The target is a bacterial DUF4168 domain-containing protein, of which the sequence here may be a single domain. Its site is a mostly helical surface that mixes acidic, hydrophobic and basic side chains.

Target sequence: MKKLITLCLFALTLLLSSQNMTAQNTLEINAEANSKTKALRKTVKFEETKMDAVYKAYQSYGIAYKKIRSDLEGNADRLKKIDTFLDSQLGEILTEEQYIIYLKYFRDK

Starting antibody Fv: VH: QVQLVQSGAEVKKPGASVKVSCKAFGYTFTDSRMHWVRQAPGQGLEWVGWIKPDDGKTNYAQKFQGRVTMTRDTSISTAYMELSRLRSDDTAVYYCARNGGGSVGLAIWGQGTMVTVSS VL: DIQMTQSPSSVSASVGDRVTIACRASESIIKLLNWYQQRPGKAPQLLIYAASVLQSGVPSRFSGSGSGTDFTLTINSLQPEDFATYYCQQRDLKGSTFGGGTKLEIK

The predicted pose of the binder on its target:
Amino acid sequence: MKKLITLCLFALTLLLSSQNMTAQNTLEINAEANSKTKALRKTVKFEETKMDAVYKAYQSYGIAYKKIRSDLEGNADRLKKIDTFLDSQLGEILTEEQYIIYLKYFRDK
Amino acid sequence: QVQLVQSGAEVKKPGASVKVSCKAFGYTFTDSRMHWVRQAPGQGLEWVGWIKPDDGKTNYAQKFQGRVTMTRDTSISTAYMELSRLRSDDTAVYYCARNGGGSVGLAIWGQGTMVTVSS
Amino acid sequence: DIQMTQSPSSVSASVGDRVTIACRASESIIKLLNWYQQRPGKAPQLLIYAASVLQSGVPSRFSGSGSGTDFTLTINSLQPEDFATYYCQQRDLKGSTFGGGTKLEIK
């Protein structure tokens, strides 16, 4: 009886923590995407009409990155693919000059 | 639909000048730099320079400073490259090329213009 | 000016082989490296930009990697149409430099 009650309370605690982590992770992804979008625009000065497209590119990156961030070493190939996909998306959104600045300052320091 | 069409082949004597044209179709001419790249027979690609069609700014490879002039006429969406004091080793195919979208790669190339410099 | 050293200058291979071509910059160019294919008598065609991004319409057997000074182009499972000359190119806002080229020949 005591062991079963303790196991149930532990399982309930894990479930509640999981729900909170999922909601927190979504908020973190969106906040980081917004932050990266604003930082990029401050530096490269892309048109305001492109804000949503850039935000969606960073949001997609954040979602994919979260799936592998617990083991980046074991997912090195997947990390390269999500980095390359972001580069492809921004290459279609940004002008040539803006894209070179992005590659210089937002991809490799 | 995006296309670059260059002027025809030229035969010149040493000491002369040549002016090659590159007409742009299917995009807003002033939106991207126009690059010029040459290739001597049997040799590799050599970057000559670029022009920004919107303001006419240029940048040339050091090798061509003082001999090359790049211009454009935005009313007919045409870029020009003029090379002066020609020598036999300027014999090459000259290409114009532009970026695709915002990428740094030269995705669109003209057909090339053969310039032959011989006495 | 940035020098681009490309190796090997030529390589012989068979259909189905995997080929790797190297390009080295004299100083860091971050990811500002492009790869081109040129078939005899034709203008160059862009394969890869920003070191690893495939140009639209380029087959997935082509891949690029590298950052800084050392870059590679890899062709998996060579096809007959892949026998051509390959060039790397560094490019920033100021200018550009091409590598010397790698001729890929049928064995």

All structures and binding outcomes in this ranked series of variants are computed, and none has been measured. Antibody residues are marked HC (heavy chain) or LC (light chain) and numbered sequentially along each chain; unmarked residues belong to the target. Each design is made from and compared with the parent, the best design up to that point.

In the starting model, HC R33, HC N99 and LC R91 converge on E96. HC V104 and LC L32, LC Y49, LC A50 and LC L93 cover a hydrophobic patch formed by Y99, I100 and L103, while CDR-L1 faces the basic K104 and R107.

With LC I30→Y, predicted affinity increases. Both side chains rest against K104 from CDR-L1, so the partner is unchanged, but the aromatic ring may offer the long lysine side chain a broader surface. This design becomes the parent.

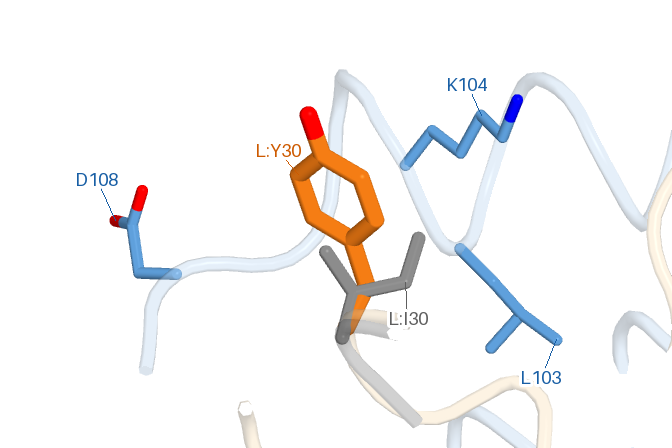
LC I30→Y beside L103, K104 and D108, with the old side chain gray, the new one orange and target residues blue. Each close-up shows one of several predicted models, with close polar atoms joined by dashes; a bond that most other predictions lack is treated as absent in the text.

HC R33→F is predicted to be tolerated, leaving binding about the same. In the parent, this CDR-H1 arginine forms salt bridges with E96 and E97. Phenylalanine instead packs against both glutamates, and LC R91 gains contact with I100. The added packing plausibly offsets the lost charge pairing. The parent is retained.

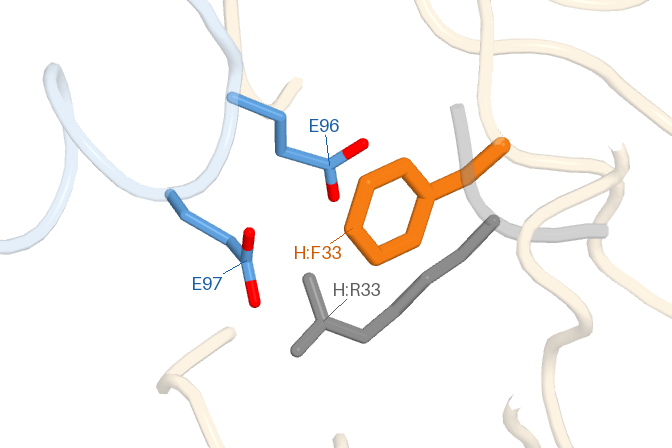
HC R33→F with E96 and E97.

For HC R33→Y + LC Y30→I, predicted affinity decreases sharply. The pair removes the arginine that bridges to E96 and E97 and the ring that lies on K104. No reliable bound structure emerges, so new contacts cannot explain the loss. Because the starting design accommodates LC I30, suspicion falls partly on the new tyrosine, although it is not tested alone in this parent.

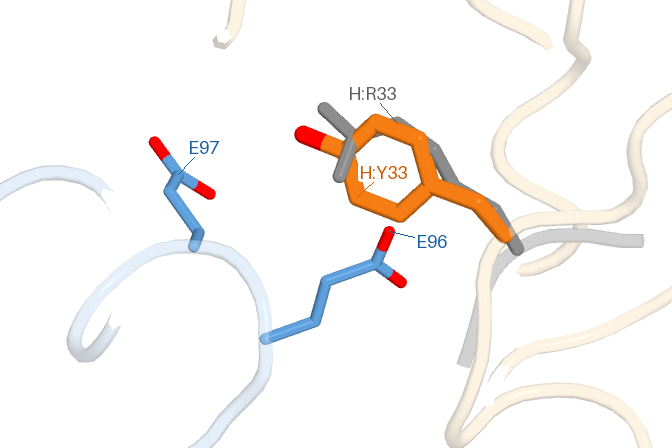
HC R33→Y with E96 and E97.

HC N99→G + LC V53→Y is predicted to be severely damaging. In the parent, HC N99 in CDR-H3 hydrogen-bonds to E96, and LC V53 in CDR-L2 sits against D87 and S88. The variant cannot be placed on the target with confidence. A lost hydrogen bond, a looser loop or crowding by tyrosine could each contribute, and the two replacements cannot be separated.

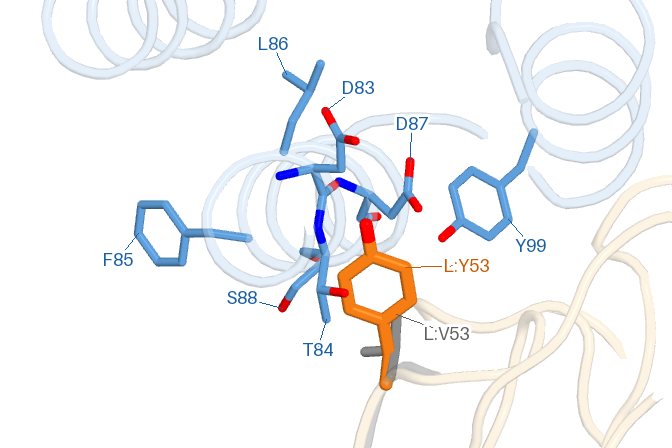
LC V53→Y laid onto the parent's pose, near D83 through S88 and Y99.

LC Y30→I + LC L32→I brings a large decrease in predicted affinity. LC L32 in CDR-L1 normally touches I100, L103 and K104, and the variant's binding mode is uncertain. Isoleucine branches closer to the backbone than leucine and may fit this patch poorly, compounding the loss of the tyrosine on K104.

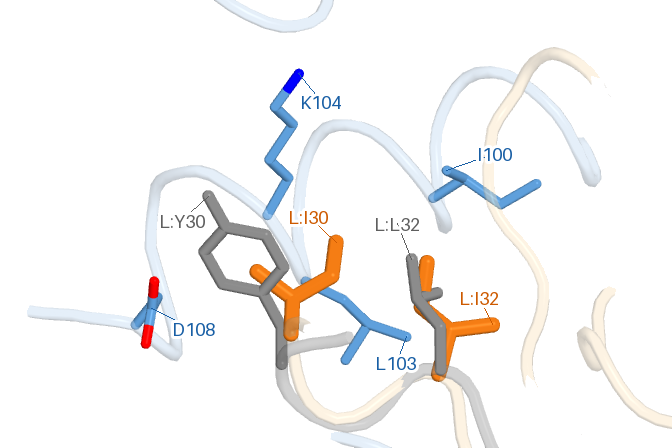
LC Y30→I + LC L32→I near I100, L103, K104 and D108.

HC R33→F + LC Y30→E is predicted to be advantageous. LC E30 keeps the packing against K104 and adds a salt bridge to it, although LC L32 loses touch with that lysine. HC F33 again trades salt bridges for packing on E96 and E97, LC R91 reaches I100, and HC H35 gains a hydrogen bond to E96. Since HC R33→F alone is neutral, the gain probably comes from placing an acid at the basic end of the site. Both replacements are carried forward.

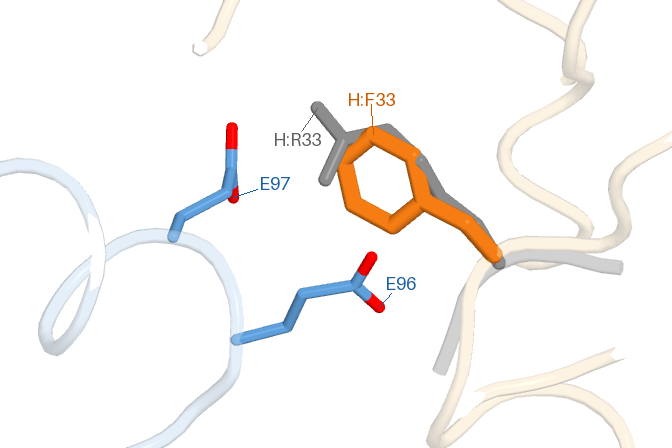
The HC R33→F replacement of this pair, beside E96 and E97.

Predicted affinity decreases steeply with HC G102→Y. This CDR-H3 glycine only grazes G91, L94, E96 and Y99, whereas tyrosine lies against E92, L94 and T95. HC F33 gains a backbone hydrogen bond with E96, but HC H35 loses its bond to that residue. The added bulk may disturb the arrangement around E96, or the loop may need a backbone shape that glycine adopts most easily.

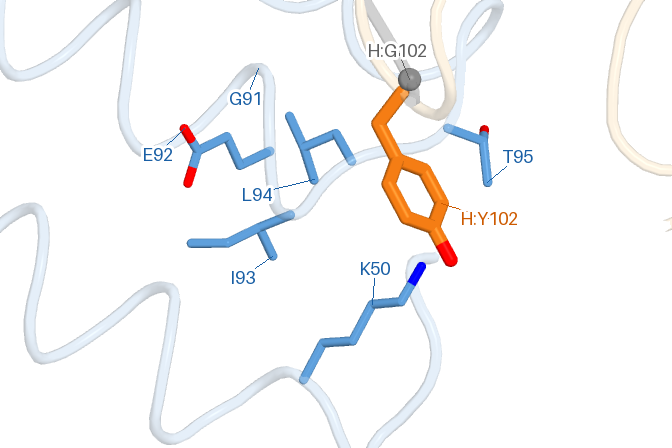
HC G102→Y among K50 and G91 through T95.

HC F33→H + HC G102→R is predicted to be damaging. Histidine preserves the packing on E96 and E97 and adds hydrogen bonding to E96. Arginine, replacing the lightly engaged glycine, reaches E92 but brings its positive charge near K50. Repulsion or reduced loop flexibility may outweigh the new bonds, though neither replacement is isolated here.

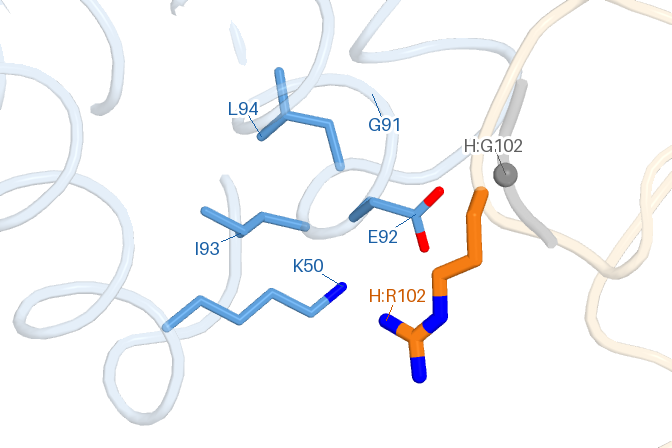
HC G102→R near K50 and G91 through L94.

With HC H35→R, predicted affinity decreases greatly. The CDR-H1 histidine hydrogen-bonds to E96, while the arginine variant yields no trustworthy complex. Arginine could in principle pair with glutamate, so the result suggests that its length is hard to accommodate here.

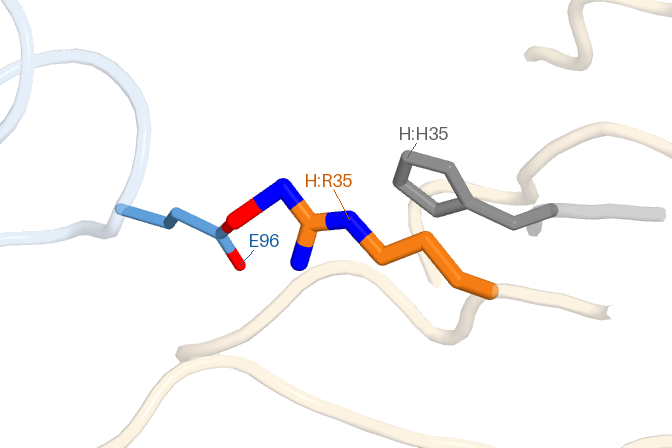
HC H35→R with E96.

LC R91→K decreases predicted affinity. Lysine at this CDR-L3 position keeps the salt bridge to E96 but lacks arginine's contact with I100, and the bridge between LC E30 and K104 also disappears. Positive charge alone seems insufficient: the longer arginine, with its flat guanidinium group, can pair and pack at once.

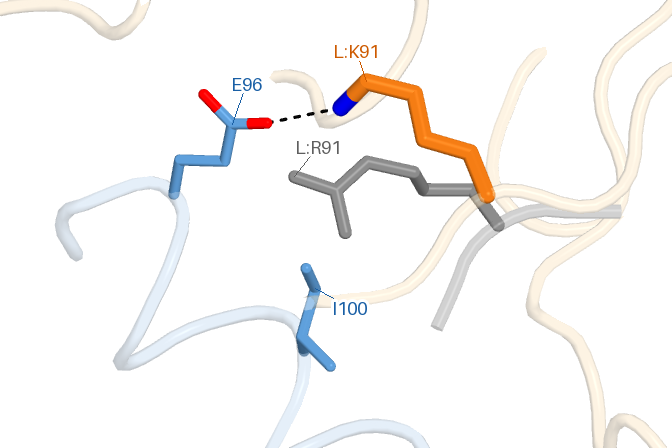
LC R91→K with E96 and I100.

HC S103→I is predicted to be highly damaging. The CDR-H3 serine makes only glancing contact with G91. Isoleucine packs against it, and LC V53 gains contact with T84, so the contacts alone do not explain the loss. A branched side chain may prevent the loop from settling close to the helix.

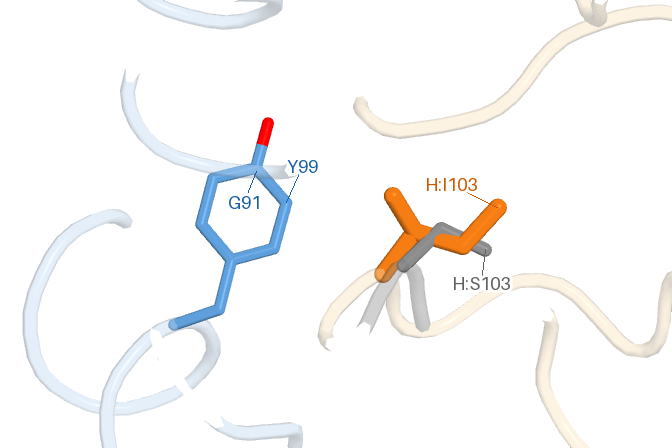
HC S103→I beside G91 and Y99.

A large decrease in predicted affinity follows HC G102→K + HC S103→G. Both original residues lightly brush the surface around G91, and the variant has no dependable pose from which to read contacts. The result fits the earlier losses on replacing HC G102, but this design alone cannot assign the cause.

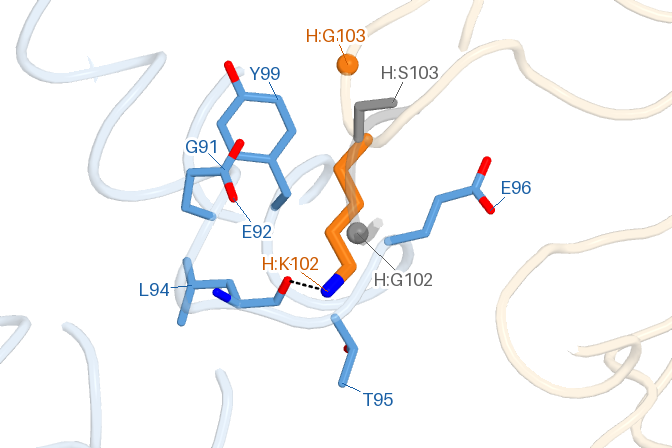
HC G102→K + HC S103→G near G91, E92, L94, T95, E96 and Y99.

HC S103→G on its own is predicted to be advantageous. In place of serine's marginal contact, glycine forms a backbone-to-backbone hydrogen bond with G91. Removing the side chain probably lets the main chains approach, consistent with the poor result for isoleucine. It also points to lysine as the harmful part of the preceding pair. This design becomes the parent.

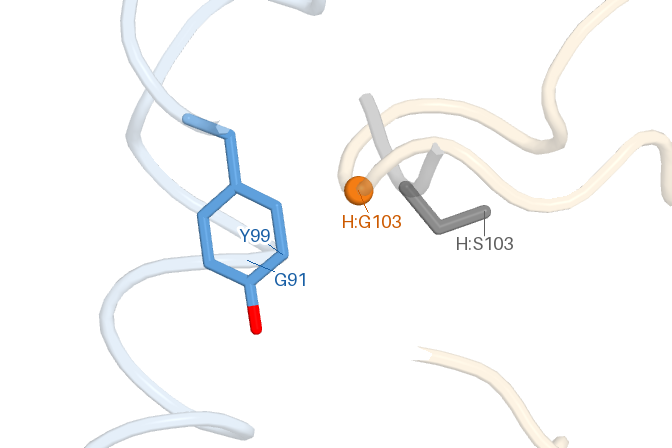
HC S103→G beside G91 and Y99.

For HC N99→K, predicted affinity decreases sharply. In this parent the asparagine scarcely contacts E96. Lysine packs against E96 and Y99 and hydrogen-bonds to the G91 backbone, but the antibody shifts on the target. Although HC D31 gains a main-chain bond with E96, HC G103 loses its bond to G91, HC V104 its packing on Y99, and LC E30 its packing on K104. The longer side chain appears to make room for itself at the expense of the wider interface.

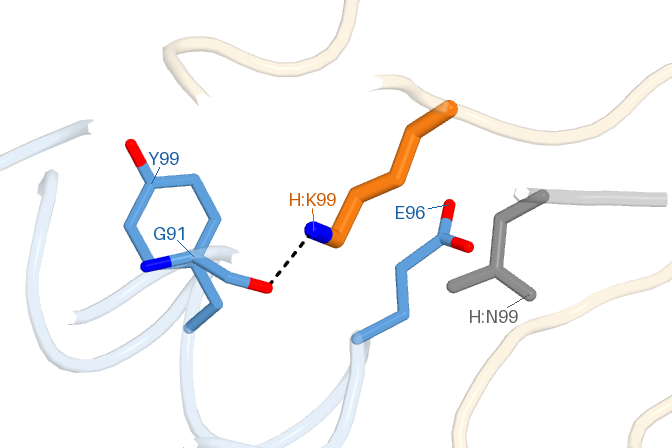
HC N99→K with G91, E96 and Y99.

LC K31→Q + LC R91→Q is predicted to be strongly damaging. LC Q31 removes a positive charge near R107 but also gives up most of the contact there. LC Q91 reduces the E96 salt bridge to a hydrogen bond and no longer packs on I100. Elsewhere, HC G102 gains a backbone bond with E96, LC L32 regains K104, and LC D92 takes over the K104 salt bridge from LC E30, while HC F33 and LC L93 lose packing on E97 and I101, respectively. Given the result for LC R91→K, loss of the arginine is a likely contributor, but the two effects are not separated.

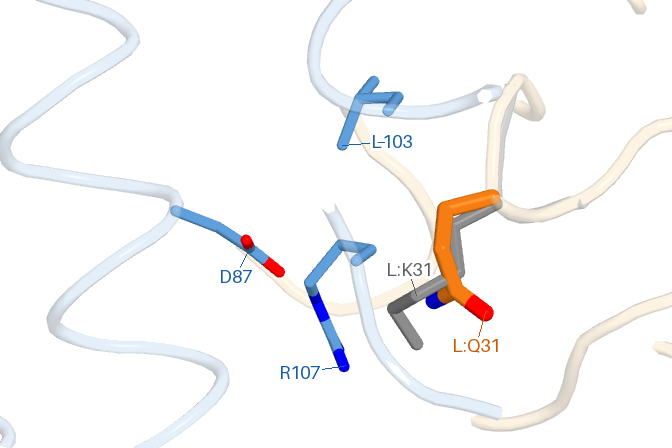
LC K31→Q near D87, L103 and R107.

The best design overall carries HC R33→F + HC S103→G + LC I30→E. Its predicted affinity is far higher than that of the starting design, and its interface is modelled with confidence.

Best design: VH: QVQLVQSGAEVKKPGASVKVSCKAFGYTFTDSFMHWVRQAPGQGLEWVGWIKPDDGKTNYAQKFQGRVTMTRDTSISTAYMELSRLRSDDTAVYYCARNGGGGVGLAIWGQGTMVTVSS VL: DIQMTQSPSSVSASVGDRVTIACRASESIEKLLNWYQQRPGKAPQLLIYAASVLQSGVPSRFSGSGSGTDFTLTINSLQPEDFATYYCQQRDLKGSTFGGGTKLEIK

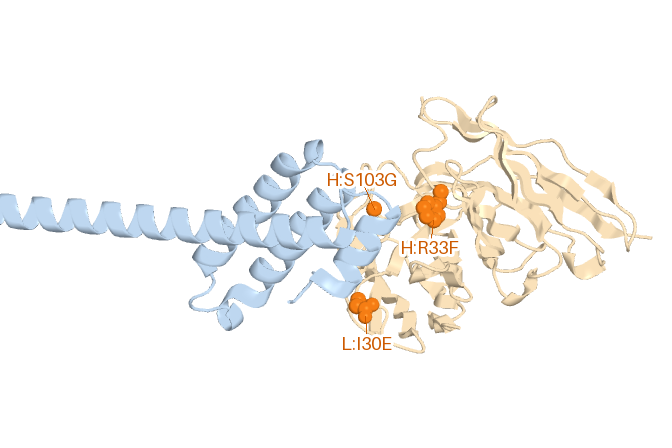
The whole complex, with the target pale blue, the antibody pale orange and the side chains that differ from the start as orange spheres.

The predictions favor a binder that surrounds E96 with precisely sized partners: arginine at LC 91 for a salt bridge and packing on I100, histidine at HC 35 for a hydrogen bond, and a compact asparagine at HC 99. HC 33 can be phenylalanine or arginine, and in the best design HC K52 pairs with E97. The patch of Y99, I100, I101 and L103 is covered by the largely nonpolar HC V104, LC L32, LC Y49, LC A50 and LC L93, while LC S52 hydrogen-bonds to T84 and LC V53 meets D87 and S88. Glutamate is preferred at LC 30, opposite K104, and glycine at both HC 102 and HC 103, where CDR-H3 passes close to G91.

The predictions disfavor bulky side chains at those two glycines, long basic residues at HC 35 or HC 99 despite the nearby acid, and shorter substitutes for LC R91. Tyrosine at HC 33 or LC 53 and isoleucine at LC 32 also warrant caution, though each appears only in a paired replacement.